# Designing a minibinder against a DUF2513 domain-containing protein

The target is a DUF2513 domain-containing protein from Bacillaceae, or possibly one domain of it.

Target sequence: MKRDMDLIRRIMLEVESMEDTTRLYNVSFDDVPKELVNYHVKLLIDAGLVEGQCLYGTQYSVKSLTWNGHEFLDNAKNPSVWSKTKSFVAEKGGSASMSIMMELVKQFALKQFELE

Starting minibinder: RPYGLTRRFARMLAGFSEEELRRQLREAERREEELARRMAQVDGSDEAVMLRLLRAYARADFYADYLERVLA

Here is the predicted structure of the unmutated complex.
């Protein structure tokens, strides 16, 4: 399965919108295959951006954004920051690890804040 | 405040002439190009090296953009 930066951001926005942080939720979207969402939820949990767990060895369910998840999403919500991050990844070959993507978002957000 | 980079740049460059600032800009652009070339050569599995280069690249790019703004 391919990593999709916009799906990552979309999942995190959905998790942020959840009001009850004491429950596990299965994120789904009518227009996205469930296995693809599940794969990206696994990536987000493994990267420490989302708190959640694997149920029955097959389903990754979410509870809340972690502190690092909130920081990443706050910066990724900025359209200029997100666009620059996607453009950089595209120029570099179209794929980046979560660690690289997190660093890019951080650096572009910092520059925009300092220079505006 | 904790960001500090523009404040540090301003202190470091205090009293520089326009020509001296343009020299700093050319040097920052040269450094930026060098780091971009090095990043293009890094094996995709060398994540720690890539992160280190990315941070250095971002700083050089930041400094160049700062200088362009001051010179505008």
């Amino acid at each position: 399965m391919k990593r999709d930066m916009d799906l990552i951001r979309r999942i995190m926005l959905e998790v942020e919108s959840m009001e009850d942080t004491t429950r596990l939720y299965n994120v789904s979207f009518d227009d996205v295959p469930k296995e693809l969402v599940n794969y990206h939820v696994k990536l987000l949990i493994d990267a420490g951006l989302v708190e959640g767990q694997c149920l029955y060895g097959t389903q990754y369910s979410v509870k809340s954004l972690t502190w690092n998840g909130h920081e990443f999403l706050d910066n990724a919500k900025n359209p200029s920051v997100w666009s620059k991050t996607k453009s950089f990844v595209a120029e570099k070959g179209g794929s980046a690890s979560m660690s690289i993507m997190m660093e890019l978002v951080k650096q572009f957000a910092l520059k925009q804040f300092e220079l505006e | 405040r904790p960001y500090g980079l523009t404040r540090r740049f301003a202190r470091m460059l205090a009293g520089f002439s326009e020509e001296e600032l343009r020299r700093q800009l050319r040097e920052a652009e040269r450094r930026e190009e060098e780091l971009a070339r090095r990043m293009a050569q890094v094996d995709g599995s060398d994540e720690a090296v890539m992160l280190r280069l990315l941070r250095a690249y971002a700083r050089a790019d930041f400094y160049a953009d700062y200088l362009e703004r001051v010179l505008a």

All structures and outcomes here are computed predictions, and none has been tested by experiment.

## T6V

The replacement T6V, in the binder's first helix, ranks better than the starting design. Thr6 hydrogen-bonds to the target's Glu114 and rests against it. Valine, similar in shape but without the hydroxyl, keeps only the packing. Nearby, the binder's Leu5 gains a backbone hydrogen bond to Glu114, while its Tyr3 loses contact with the target's Phe113 and Glu114. The hydroxyl seems dispensable, and the gain may come from this local resettling. This variant becomes the reference, the design against which further changes are compared.

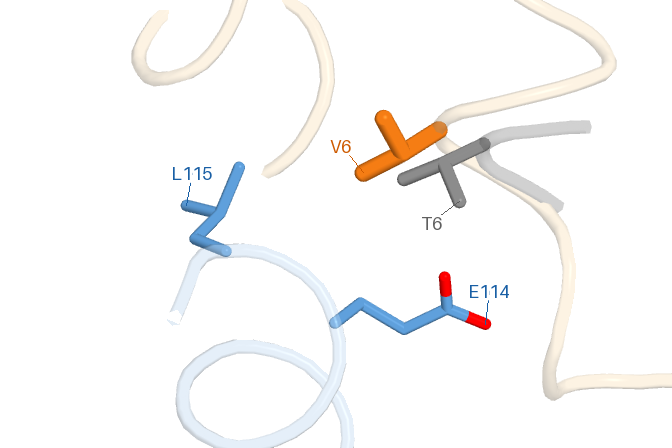
T6V beside the target's Glu114 and Leu115, with the old side chain in gray, the new one in orange and target residues in blue. Only one of the repeated predictions is pictured each time, with dashes for its possible hydrogen bonds; the description keeps to bonds found in a majority of the models.

## D61H

With D61H, in the binder's third helix, the variant ranks far worse. Asp61 forms a salt bridge with the target's Lys111. With histidine, the binder cannot be placed reliably, so there are no new contacts to interpret. Losing the negative charge could be responsible, as could fitting a bulkier ring into this spot. Asp61 stays.

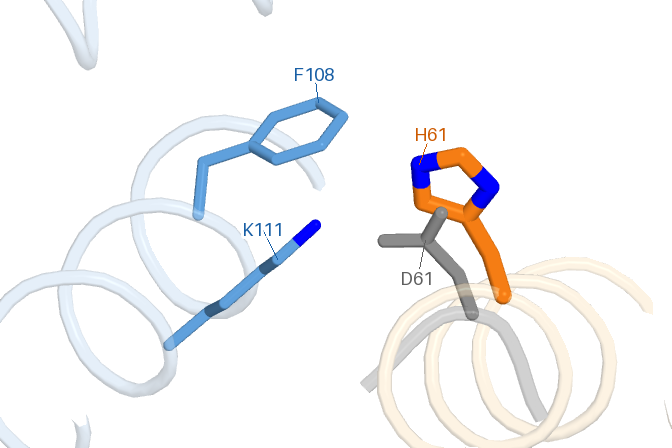
D61H with the target's Phe108 and Lys111.

## F62I

One position along, F62I makes the modelled interaction stronger. The binder's Phe62 lies against the target's Lys111, Glu114 and Leu115, whereas isoleucine meets Leu110 and Lys111. The binder's Leu5 also gains packing with Glu114, and its Asp65 with Lys111. A smaller aliphatic side chain may let the surrounding residues sit closer to the target helix. Ile62 joins the reference.

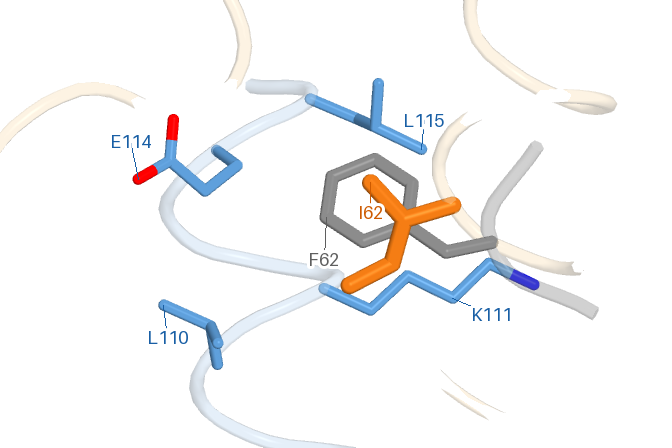
F62I among the target's Leu110, Lys111, Glu114 and Leu115.

## Y57V

The variant carrying Y57V ranks worse. In the reference, Tyr57 of the binder's third helix only grazes the target's Phe88, and the shorter valine makes no consistent contact with the target. Even a glancing aromatic contact may be useful here, although valine's modest helix propensity could also contribute. The replacement is dropped.

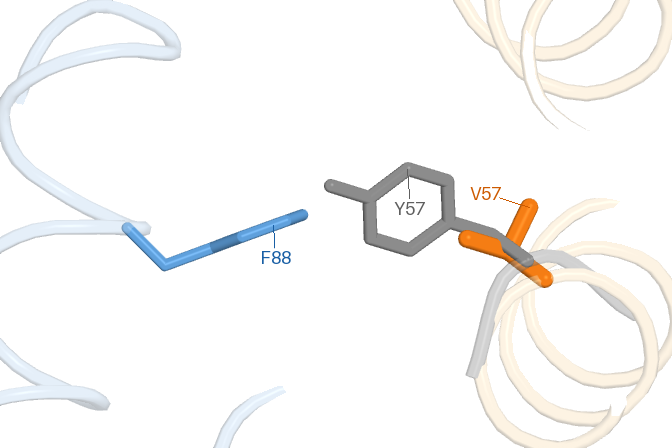
Y57V near the target's Phe88.

## E47D

E47D leaves the ranking about the same. Glu47, early in the binder's third helix, hydrogen-bonds to the target's Ser97 and Ser99 and leans against Ile100. Aspartate, one methylene shorter, retains only the bond to Ser97, in a target loop. The other contacts apparently add little. The reference keeps Glu47.

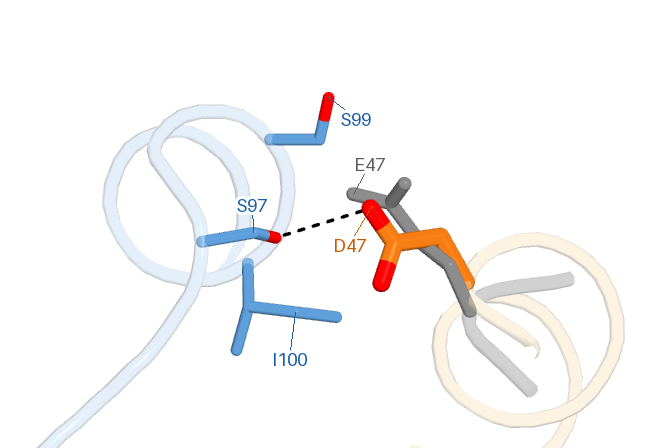
E47D with the target's Ser97, Ser99 and Ile100.

## L54I

The modelled interaction gets stronger with L54I, in the binder's third helix. Leu54 touches the target's Phe88, Glu103 and Leu104, while isoleucine sits against Ile100 and Leu104. These isomers differ in where the side chain branches, so the gain probably reflects shape: isoleucine directs its carbons toward a purely aliphatic patch. Ile54 is carried forward.

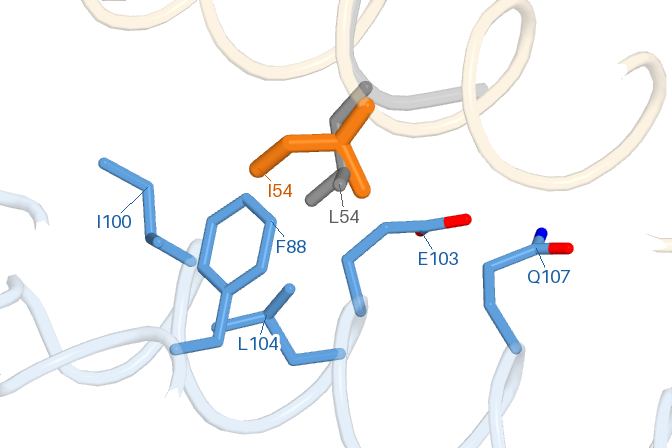
L54I amid the target's Phe88, Ile100, Glu103, Leu104 and Gln107.

## R1S

At the binder's N-terminus, R1S has essentially no effect on the ranking. Neither arginine nor serine engages the target in a lasting way, which fits their being interchangeable. Farther off, the binder's Glu47 loses its packing with the target's Ile100, at no evident cost. The reference is unchanged.

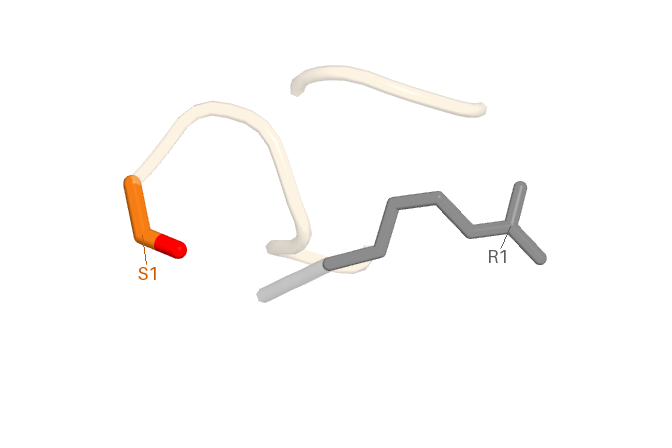
R1S, with the old binder overlaid on the new pose and no target residue near enough to draw.

## L5M

L5M, in the binder's first helix, ranks level with the reference. Leucine and methionine both lie against the target's Glu114 and form a backbone hydrogen bond to it. A main-chain bond needs no particular side chain, and either flexible hydrophobic group seems adequate for the packing. Leu5 remains.

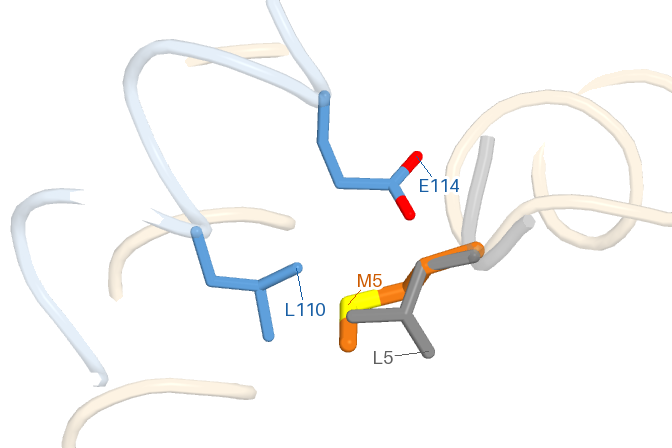
L5M next to the target's Leu110 and Glu114.

## D65W

D65W, late in the binder's third helix, makes the modelled interaction much weaker. Asp65 forms a salt bridge with the target's Lys111 and touches both that residue and Leu115. Tryptophan keeps only the Leu115 contact, and the binder's Arg69 loses both its packing with Leu115 and its hydrogen bond to that residue's backbone. The large indole may push this end of the helix away from the target. Charge and size change together, however, so this variant alone cannot separate them. It is discarded.

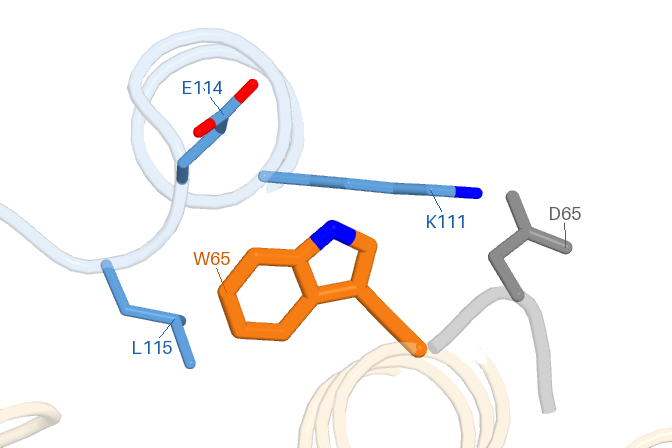
D65W with the target's Lys111, Glu114 and Leu115.

## R69M

The ranking holds about steady under R69M. Arg69, near the end of the binder's third helix, lies along the target's Leu115 and hydrogen-bonds to its backbone. Methionine preserves the packing but gives up the bond. That bond therefore seems to be worth little, as is common for polar contacts exposed to water. The reference retains Arg69.

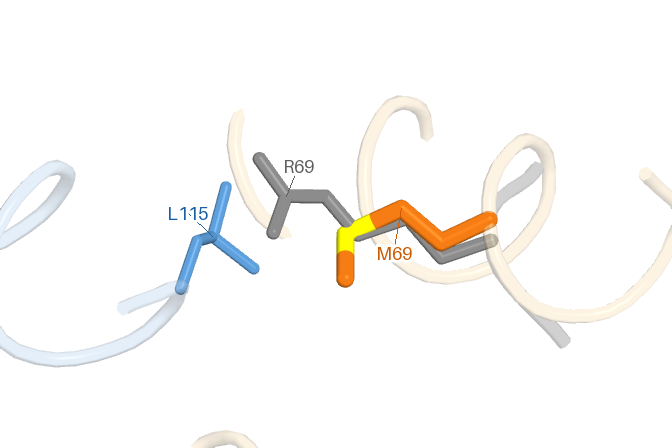
R69M beside the target's Leu115.

## Y57W

Y57W ranks better than the reference. At this stage the binder's Tyr57 rests against the target's Phe88, and tryptophan reaches both Phe88 and Phe108. Valine, tyrosine and tryptophan thus rank in order of size, suggesting that this position benefits from a broad aromatic surface that can span the two target rings. The reference now includes Trp57.

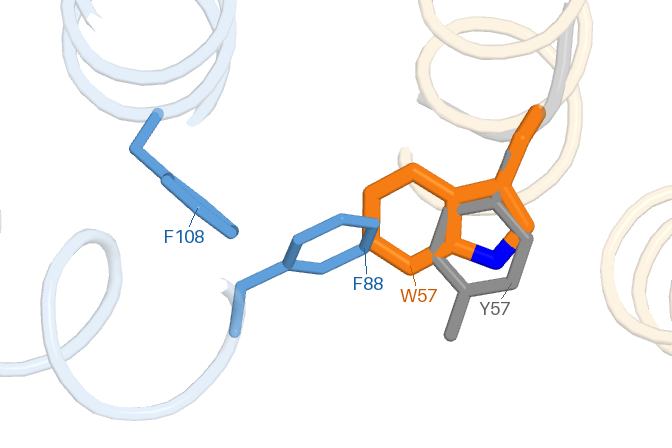
Y57W with the target's Phe88 and Phe108.

## A36Q

In the binder's second helix, A36Q brings no appreciable change in the modelled interaction. Alanine only brushes the target's Lys92, and so does glutamine, despite its length and its ability to form hydrogen bonds. The position appears to be peripheral. Ala36 is kept.

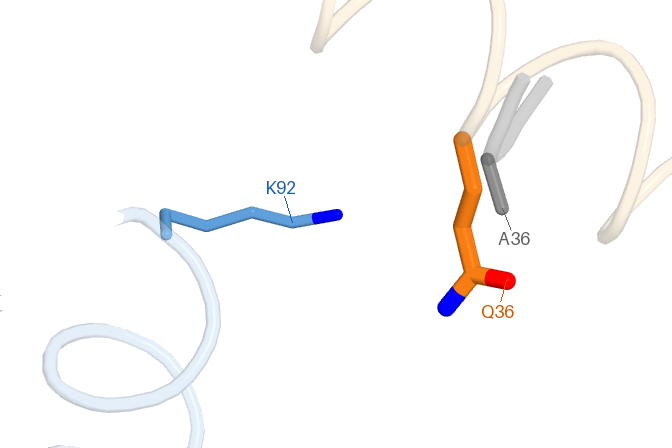
A36Q near the target's Lys92.

## I62W

The I62W variant ranks far worse. The binder's Ile62 now nestles among the target's Leu110, Lys111 and Leu115. Tryptophan still meets Leu110 and Lys111, but trades Leu115 for Gln107. That exchange alone hardly explains so large a drop. Since isoleucine also outranks phenylalanine here, a reasonable inference is that the space suits a compact side chain and that aromatic rings crowd it. Ile62 stays in place.

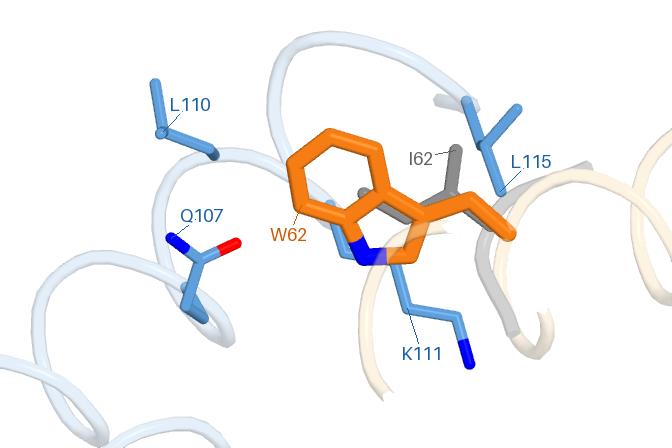
I62W among the target's Gln107, Leu110, Lys111 and Leu115.

## E47D with Ile54 and Trp57 present

Tried on the current reference, E47D again ranks about the same. Both acids hydrogen-bond to the target's Ser97, and this time it is aspartate that also touches Ile100. That contact comes and goes without moving the ranking, which suggests it is incidental. Glu47 is retained.

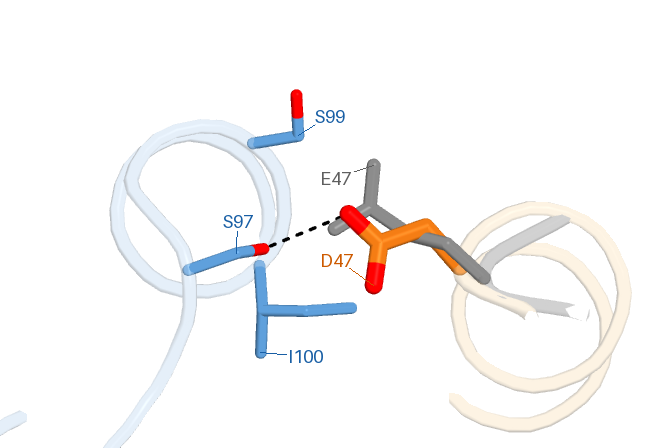
E47D alongside the target's Ser97, Ser99 and Ile100.

## G4H

With G4H, in the binder's N-terminal loop, the modelled interaction is practically unchanged. Gly4 has only a faint contact with the target's Glu114, while histidine forms a backbone hydrogen bond to it. The bond brings no net gain, perhaps because it competes with water at the edge of the interface. The reference keeps its glycine.

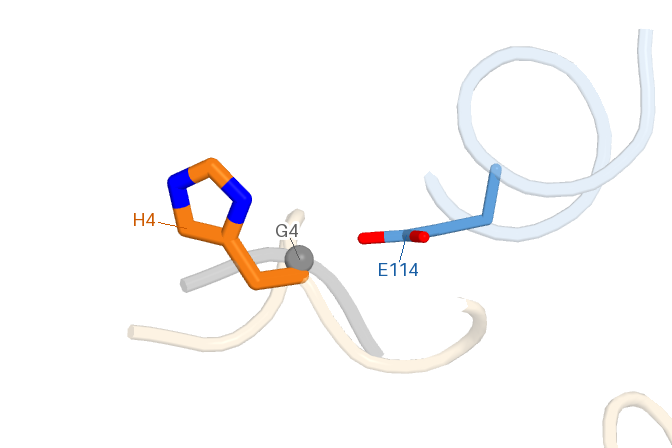
G4H near the target's Glu114.

## D65A

D65A ranks on a par with the reference. The binder's Asp65 lies against the target's Lys111 and forms a salt bridge with it, whereas alanine only skims Lys111 and Leu115. The binder's Ile62 also loses its contact with Leu115. Since the salt bridge can go at no clear cost, the large drop with D65W more likely comes from bulk than from lost charge. Alanine is not adopted.

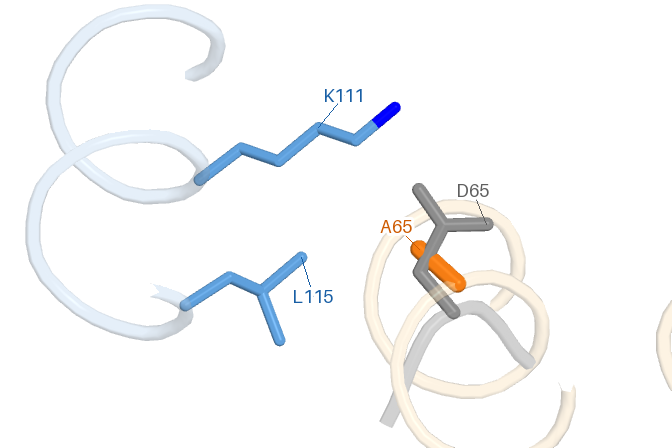
D65A with the target's Lys111 and Leu115.

## The final design

The best design overall combines T6V, F62I, L54I and Y57W. It ranks far better than the starting minibinder, and its interface is predicted with confidence.

Final sequence: RPYGLVRRFARMLAGFSEEELRRQLREAERREEELARRMAQVDGSDEAVMLRLIRAWARADIYADYLERVLA

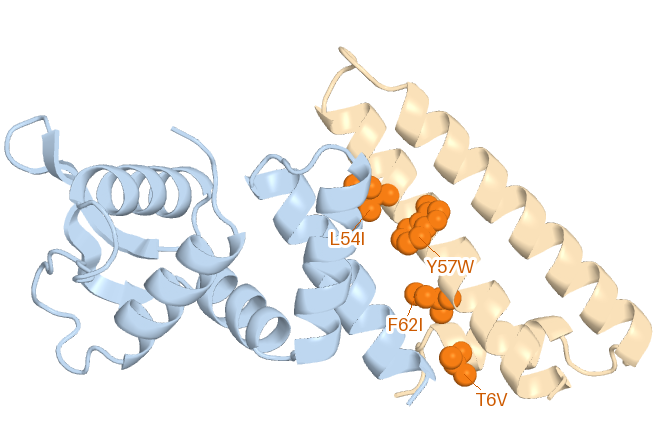
The whole final complex, with the target in pale blue, the binder in pale orange and side chains that differ from the start as orange spheres.

## What the target wants from a binder

The predictions favor a binder whose third helix lays well-fitted hydrophobic side chains along the target's helical surface. Isoleucine is preferred to leucine at binder position 54, facing the target's Ile100 and Leu104. Position 57 favors a large aromatic, with tryptophan spanning the target's Phe88 and Phe108. Position 62 favors a compact aliphatic residue, with isoleucine fitting among the target's Leu110, Lys111 and Leu115. In the binder's first helix, valine is preferred to threonine at position 6, where it and Leu5 meet the target's Glu114 through packing and backbone hydrogen bonds.

The binder's Met39, Met50, Leu51 and Ala58 provide further packing, and its Arg55 forms a salt bridge with the target's Glu103. None of these is varied, so their preferences are unknown.

Among the polar positions, the predictions favor keeping the binder's Asp61 opposite the target's Lys111, though histidine is the only alternative tried. Either acid serves at binder position 47, next to the target's Ser97. The salt bridge from position 65 and the hydrogen bond from position 69 each appear optional, and positions 1, 4, 5 and 36 tolerate the replacements tried.

The choices to avoid, according to the predictions, are histidine at binder position 61, aromatic bulk at 62, tryptophan at 65 and a short side chain such as valine at 57. Size has to suit the site: the same tryptophan that strengthens the modelled interaction at position 57 greatly weakens it at 62 and 65.